Scientist: The target is a bacterial gamma-glutamylcyclotransferase: MKHPKVWTFFYGSYINLNVLHQVDLVPEHYEVARLNGFDIQIRPLANLVRSDQHCVYGIVATATHDELKRLYAHAEHVLGGVYLPEAVLTVTPDRAIRPALCYISPSMNTKPAANDYIDRIVGPARKFGFPTWYIDRLERFRP

The starting antibody Fv, numbered sequentially along its heavy (H:) and light (L:) chains, is: VH: EVQLVESGGGLVQPGGSLRLSCAASGFTFSYAQMHWVRQAPGKGLEWVAAIILQNDKTYYADSVKGRFTISADTSKNTAYLQMNSLRAEDTAVYYCSRAYEVSDDVVWGQGTLVTVSS VL: DIQMTQSPSSLSASVGDRVTITCRASQDIARLLAWYQQKPGKAPKLLIYSASTLQSGVPSRFSGSRSGTDFTLTISSLQPEDFATYYCQQYIKLPWTFGQGTKVEIK

The predicted pose of the binder on its target:
Amino acid sequence: MKHPKVWTFFYGSYINLNVLHQVDLVPEHYEVARLNGFDIQIRPLANLVRSDQHCVYGIVATATHDELKRLYAHAEHVLGGVYLPEAVLTVTPDRAIRPALCYISPSMNTKPAANDYIDRIVGPARKFGFPTWYIDRLERFRP
Amino acid sequence: EVQLVESGGGLVQPGGSLRLSCAASGFTFSYAQMHWVRQAPGKGLEWVAAIILQNDKTYYADSVKGRFTISADTSKNTAYLQMNSLRAEDTAVYYCSRAYEVSDDVVWGQGTLVTVSS
Amino acid sequence: DIQMTQSPSSLSASVGDRVTITCRASQDIARLLAWYQQKPGKAPKLLIYSASTLQSGVPSRFSGSRSGTDFTLTISSLQPEDFATYYCQQYIKLPWTFGQGTKVEIK
């Protein structure tokens, strides 16, 4: 039986494909993408807030609904955060518009992020070639 | 060097209370997941409780819900397990363990013995 | 709860033997399985995580593999310091659950 695939925009520690592989989420397709109209917050975990003055870089990747359910159920137990899907429009490097799911936490108690957690985002972000100014933005969340 | 040191174990009568401590060093405590796992004499390992320190969310094994409370004091880098209404079957070595989302980072303390007997 | 069925419960082996321990999860746990070694009076020591990734400082004679919900720990050539009890653990969700253990003894 064929399982439907959806595009999903990852912007936190899940931009690391090796982390996704641990939960058997192996995208058939993935690429760097930008999400306009949102700003990243890492306080204490990666999350998004709406902002017409900012954008977010991430990875848009294919996944089944079952893969996403497993990933975010696991995330609740290891991160303590609840993330819920929202439909977004991403921009790919070839300037195409790609509709995707984006998991955003509806609430998060504000605390400083841990350095180790920031490393888990910045490392893959550098490997994917996110812009230097965006990497600098991520670094400013270090406590 | 990452270290976890448990303390507070001892002999207690059934129905009694005891508080275990897990003093942590060598890592960013506020990022960690802190777990308690116990091992009854000659038996296997049983997970007891966890606290996700980034947001203070707590989880408990069914066998201890309502009787045990996990907590932490980030200013002291210490996790706690408050054990109330203790039963003979709670007799075990209690280990604290630190975990992260993904990892080679799982670390265990040396354990503290809790004996519940008349 | 996810049950972890470990086998055998004990085995006897000689130094130099190849030892294989298996662990089966009652439901899908992806790759989120760890193997631990425990010696009497000591805390468990992490050997392998993510089913097959060796923890830093663990000798290469230890290896892990996965087939679906079946996981295997292999010691390619048993050494004197490897006589211990071994546990598998799933960490995909709470409660963490462990296999009942495999005691590896001197033949």

Colleague: Every structure and binding effect here is computed rather than measured.

Scientist: What would you expect from applying H:Gln54Ser, H:Ala99Gly and L:Ser52Asp to the binder?

Colleague: Expect stronger binding, probably. In CDR-H2, H:Gln54 rests against the target's Pro44 and Leu45 (target residues take no prefix). The shorter serine trades that packing for a hydrogen bond to the Leu79 backbone and keeps the main-chain bond to Lys111. The other two positions make no consistent contact before or after, though they could contribute indirectly. This mutant becomes the working design.

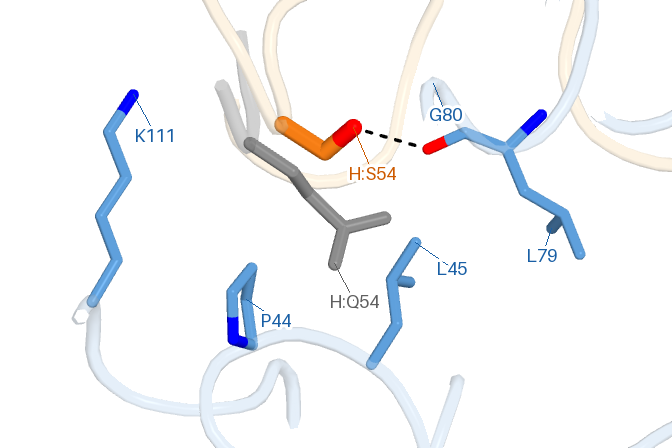
H:Gln54Ser near Pro44, Leu45, Leu79 and Lys111, with the old side chain gray, the new one orange and target residues blue. Each close-up shows one of several predicted models, with close polar atoms joined by dashes; the text counts only contacts that most of the models share.

Scientist: Do H:Tyr31Lys and L:Tyr91Glu improve binding?

Colleague: No, predicted binding is far worse. In CDR-H1, H:Tyr31 lies against Leu79, Ala114, Tyr117 and Arg120, while lysine keeps only Ala114. A flexible cation probably cannot replace a broad ring there, especially near an arginine. L:Glu91 gains a main-chain hydrogen bond to His74, but H:Ser54 loses its bond to Lys111.

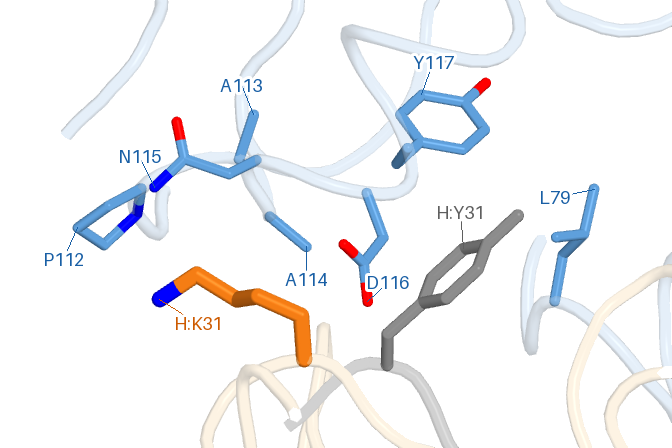
H:Tyr31Lys beside the target's Leu79, Ala114 and Tyr117.

Scientist: Tell me plainly whether L:Ala30Gly with L:Leu94Lys helps or harms binding.

Colleague: It harms predicted binding severely. In the working design, L:Ala30 touches Val23 and Asp24, and L:Leu94 leans on His77. Removing a methyl group and introducing a charge might disturb both patches, but the mutant has no reliable modelled placement, so its contacts are unknown.

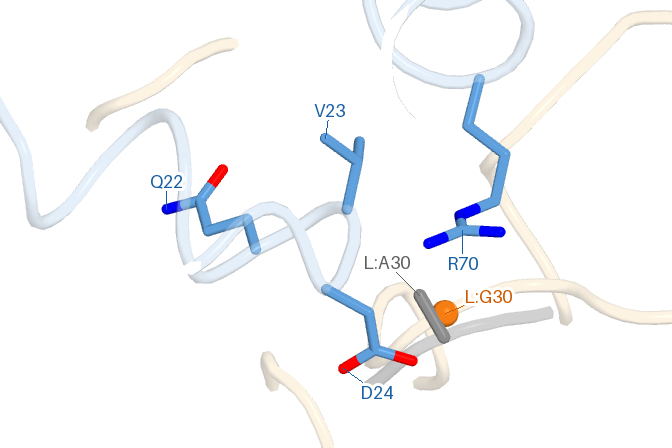
L:Ala30Gly with the target's Gln22, Val23, Asp24 and Arg70.

Scientist: Is the interaction likely to be reinforced by L:Leu32Val and L:Ile92Thr?

Colleague: No, it is predicted to be badly undermined. Both original residues pack against His74, and L:Ile92 also meets Arg70 and bonds to His74 through its backbone. Valine only grazes the target, and threonine has no lasting contact. The smaller side chains probably fall short of this helix.

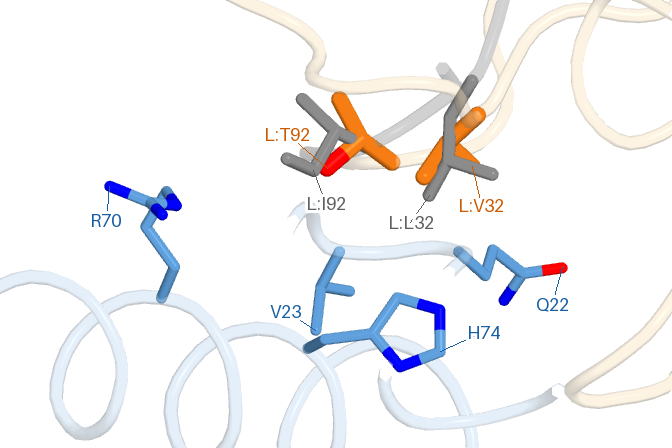
L:Leu32Val and L:Ile92Thr near the target's Gln22, Val23, Arg70 and His74.

Scientist: Would H:Tyr31Phe, H:Ile52Leu and H:Val102Ile strengthen the binder's grip?

Colleague: No, they weaken the modelled grip. Phenylalanine preserves most of the ring's packing and adds Leu45, but loses Arg120. H:Leu52 merely brushes His77, where isoleucine packed, and H:Ile102 keeps Val19 while losing Gln22 and His74. Exact shape seems to matter even among similar side chains, though no single mutation can be blamed.

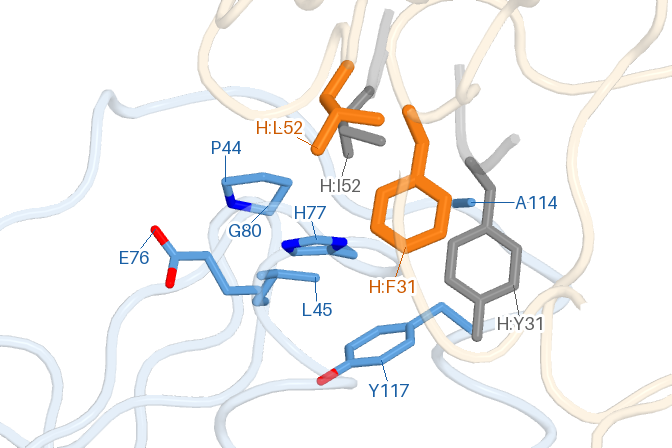
H:Tyr31Phe and H:Ile52Leu among the target's Leu45, His77, Ala114 and Tyr117.

Scientist: In your opinion, do H:Tyr31Phe, H:Ser103Thr, L:Leu32Pro and L:Leu94Tyr push affinity up or down?

Colleague: Far down, by prediction. No trustworthy arrangement of the complex emerges, so new contacts cannot explain it. Beforehand, H:Ser103 is marginal to the interface, whereas L:Leu32 meets His74 and L:Leu94 meets His77. Proline could distort CDR-L1, and tyrosine could crowd His77, but those are guesses.

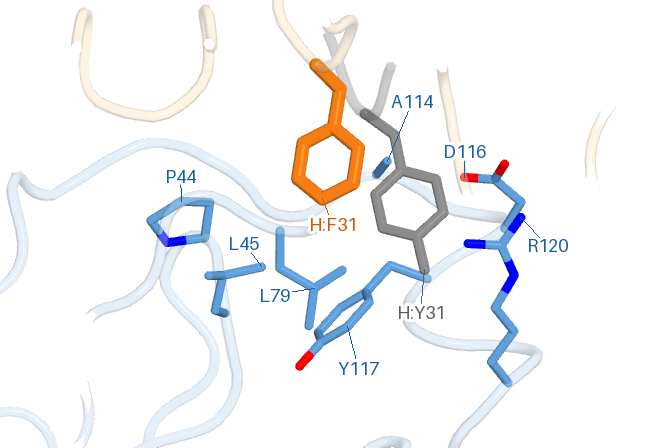
H:Tyr31Phe with the target's Leu79, Ala114, Tyr117 and Arg120.

Scientist: What would you expect from L:Arg31Ile and L:Leu94Gln?

Colleague: Expect much weaker binding. L:Ile31 still touches His21 and Gln22 but lacks arginine's backbone-to-backbone hydrogen bond with Gln22, perhaps because its branched side chain shifts the loop. L:Gln94 stays against His77 and adds a bond to its backbone. Meanwhile, the heavy chain loses packing between H:Tyr31 and Leu79, H:Tyr59 and His77, and H:Val102 and His74.

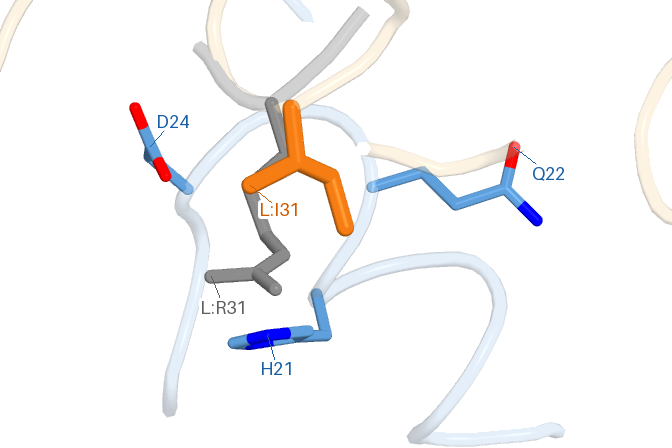
L:Arg31Ile beside the target's His21, Gln22 and Asp24.

Scientist: Do H:Thr28Arg, H:Asp56Glu, H:Tyr100Val and L:Arg31His improve binding?

Colleague: No, they make computed binding worse. In CDR-H3, H:Tyr100 hydrogen-bonds to Asp116 and packs against it and Arg120, all of which valine forfeits. H:Glu56 keeps aspartate's charge but loses its salt bridge to Lys111, suggesting that length matters too. Position H:28 shifts from Ala114 to Pro143, while L:His31 retains the Gln22 backbone bond and adds a hydrogen bond to Asp24. The heavy-chain losses plausibly outweigh the gains.

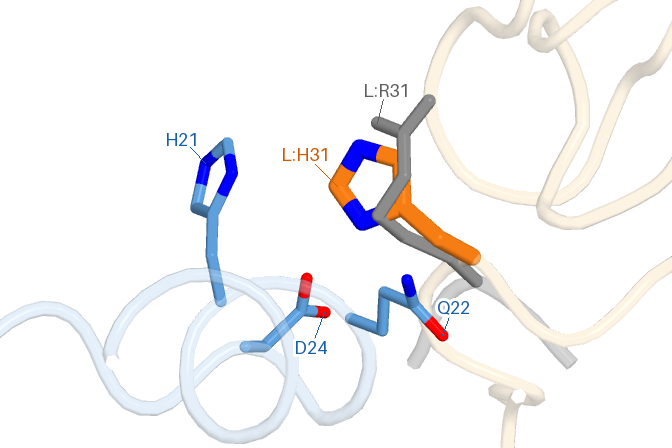
L:Arg31His near the target's His21, Gln22 and Asp24.

Scientist: Tell me plainly whether H:Ala32Pro with H:Val102Leu helps or harms.

Colleague: It helps predicted binding. Proline skims Val78 and Leu79, where alanine had no stable contact. Leucine keeps valine's contacts with Val19 and Gln22 but loses His74. That explains little, but elsewhere H:Gln33 gains a bond to the His77 backbone, H:Ile52 reaches Leu79, and H:Arg98 forms a salt bridge with Asp116. Proline may stiffen CDR-H1 in a useful shape. Both mutations join the working design.

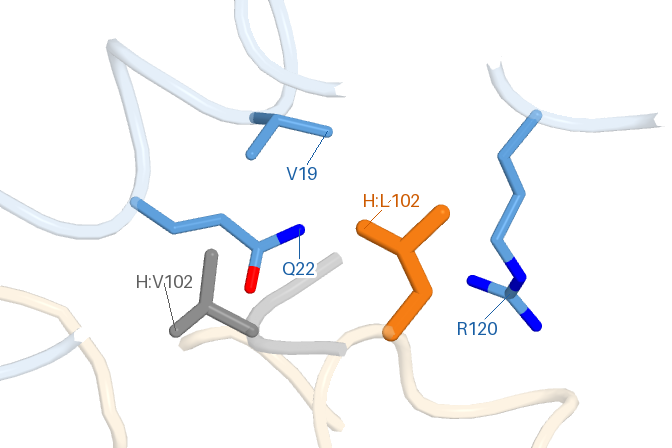
H:Val102Leu near the target's Val19, Gln22 and Arg120, with the old binder laid onto the new pose.

Scientist: Are H:Asn55Met, H:Leu102Val, L:Asp28Gln and L:Lys93Phe likely to reinforce the interaction?

Colleague: Yes, the prediction is that they reinforce it. Methionine exchanges asparagine's bond to the Gly80 backbone for packing against Pro44, Leu45, Gly80 and Met108, a largely nonpolar patch. In CDR-L3, phenylalanine covers Ala73, His74 and His77, where lysine had no firm hold. L:Gln28 gives up a salt bridge with Arg70 but removes a negative charge beside Asp24. The restored H:Val102 touches Gln22 without Val19. Burying more nonpolar surface is a plausible reason, though the effects cannot be separated. The working design takes all four.

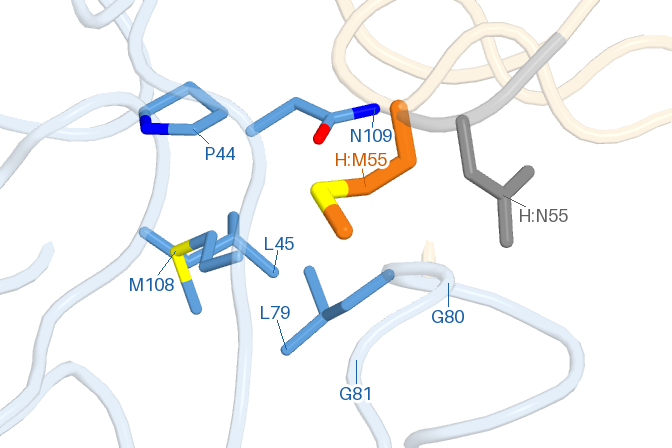
H:Asn55Met among the target's Pro44, Leu45, Gly80 and Met108.

Scientist: Would H:Tyr100Ser, H:Val102Ala, H:Asp104Arg and L:Ile92Asp strengthen the grip?

Colleague: No, the predicted grip weakens greatly. H:Ser100 and H:Ala102 reduce packing against Arg120 and Gln22, respectively, to glancing contact, and H:Arg104 loses aspartate's faint touch on Arg120. L:Asp92 hydrogen-bonds to His74 but abandons isoleucine's packing against it and Arg70. An added polar bond apparently cannot make up for so much lost surface.

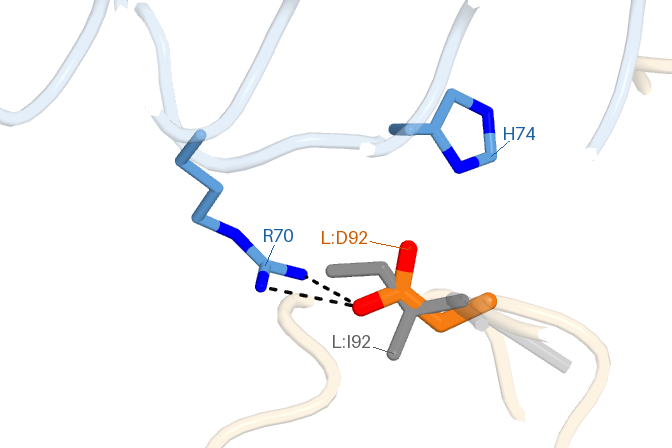
L:Ile92Asp beside the target's Arg70 and His74.

Scientist: Which way do you think H:Ser54Tyr, H:Glu101Phe, L:Ala30Gly and L:Arg31Ser push affinity?

Colleague: Predicted affinity goes down. H:Phe101 keeps contact with Val78 and Arg120 and adds Leu79, but loses glutamate's salt bridge to Arg120 and main-chain bond to His74. L:Gly30 only skims Val23 and Asp24, and L:Ser31 keeps the Gln22 backbone bond without arginine's packing. H:Tyr54 gains Ala114 but drops the Lys111 bond. The lost charge pairing may be one of several costs.

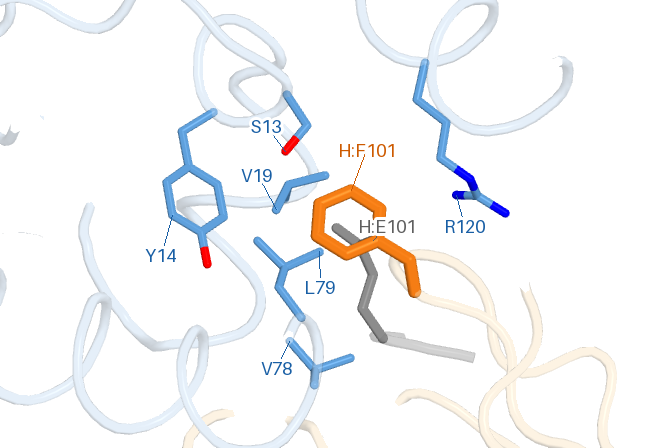
H:Glu101Phe near the target's Val78, Leu79 and Arg120.

Scientist: What would you expect with H:Met55Phe, H:Arg98Glu, L:Leu32Asn and L:Tyr91Phe?

Colleague: Expect far weaker binding. Reversing the charge at H:98 removes the salt bridge with Asp116. L:Asn32 hydrogen-bonds to Gln22 but loses leucine's packing against His74. Those seem the likelier causes, since H:Phe55 still covers much of methionine's patch, although not Met108, and L:91 is peripheral with either ring.

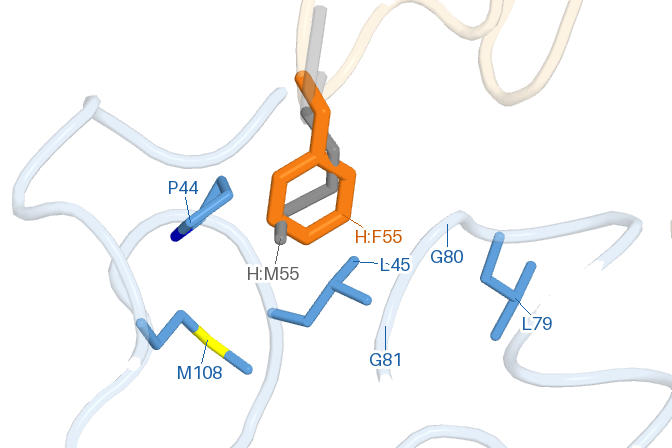
H:Met55Phe among the target's Pro44, Leu45, Leu79, Gly80 and Met108.

Scientist: Do H:Tyr31Glu, H:Gln33Phe, L:Ala30Trp and L:Arg31Lys improve binding?

Colleague: No, modelled binding is much worse. H:Glu31 keeps only Ala114 of the ring's partners and puts a negative charge near Asp116. H:Phe33 touches Val78 but cannot make glutamine's hydrogen bond to its backbone. L:Lys31 keeps Gln22 and loses His21. L:Trp30 spreads onto Arg70, Leu71 and His74, but that extra surface apparently cannot offset the CDR-H1 losses.

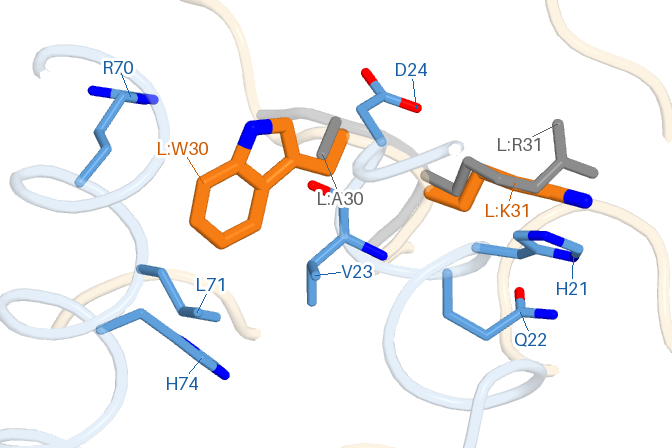
L:Ala30Trp and L:Arg31Lys near the target's Gln22, Val23, Arg70 and His74.

Scientist: Plainly, does L:Ala30Glu with L:Leu32Tyr help or harm?

Colleague: It harms predicted binding greatly, and the contacts do not explain that well. Glutamate trades packing against Asp24 for a salt bridge with Arg70, and tyrosine keeps Gln22 and His74 while adding Val23. Elsewhere, H:Lys57 loses its salt bridge with Glu76. The added bulk may shift the binder. The working design stays unchanged.

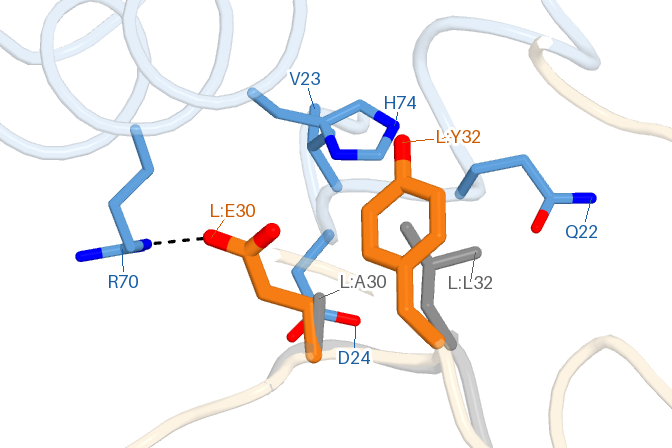
L:Ala30Glu and L:Leu32Tyr beside the target's Val23, Asp24, Arg70 and His74.

Scientist: Which design is best overall?

Colleague: The one carrying H:Ala32Pro, H:Gln54Ser, H:Asn55Met, H:Ala99Gly, L:Asp28Gln, L:Ser52Asp and L:Lys93Phe. It is predicted to bind far better than the start, with a confidently modelled interface. Its sequence is: VH: EVQLVESGGGLVQPGGSLRLSCAASGFTFSYPQMHWVRQAPGKGLEWVAAIILSMDKTYYADSVKGRFTISADTSKNTAYLQMNSLRAEDTAVYYCSRGYEVSDDVVWGQGTLVTVSS VL: DIQMTQSPSSLSASVGDRVTITCRASQQIARLLAWYQQKPGKAPKLLIYSADTLQSGVPSRFSGSRSGTDFTLTISSLQPEDFATYYCQQYIFLPWTFGQGTKVEIK

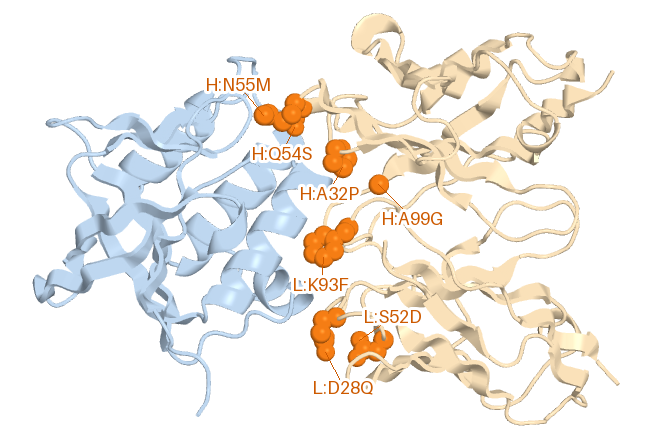
The final complex, with the target pale blue, the binder pale orange and side chains that differ from the start as orange spheres.

Scientist: So what does this target want from a binder?

Colleague: The predictions favor well-fitted nonpolar packing: tyrosine at H:31 against Leu79 and Tyr117, isoleucine at H:52 along His77 to Gly80, and methionine at H:55 against Pro44 and Met108, next to a small H:Ser54. Along the helix from Arg70 to His77, they favor L:Leu32, L:Ile92, L:Phe93 and L:Leu94.

Around that packing, they favor complementary charges, pairing H:Asp56 with Lys111, H:Lys57 with Glu76, H:Arg98 with Asp116, H:Glu101 with Arg120 and L:Arg66 with Asp24. Hydrogen bonds from H:Gln33 and L:Arg31 hold the target's backbone.

They argue against charges at H:31, shrinking H:Tyr100, polar replacements for L:Ile92, and replacing L:Ala30 or L:Leu32 with either smaller or bulkier residues. Because the mutations come in groups, each preference remains an inference.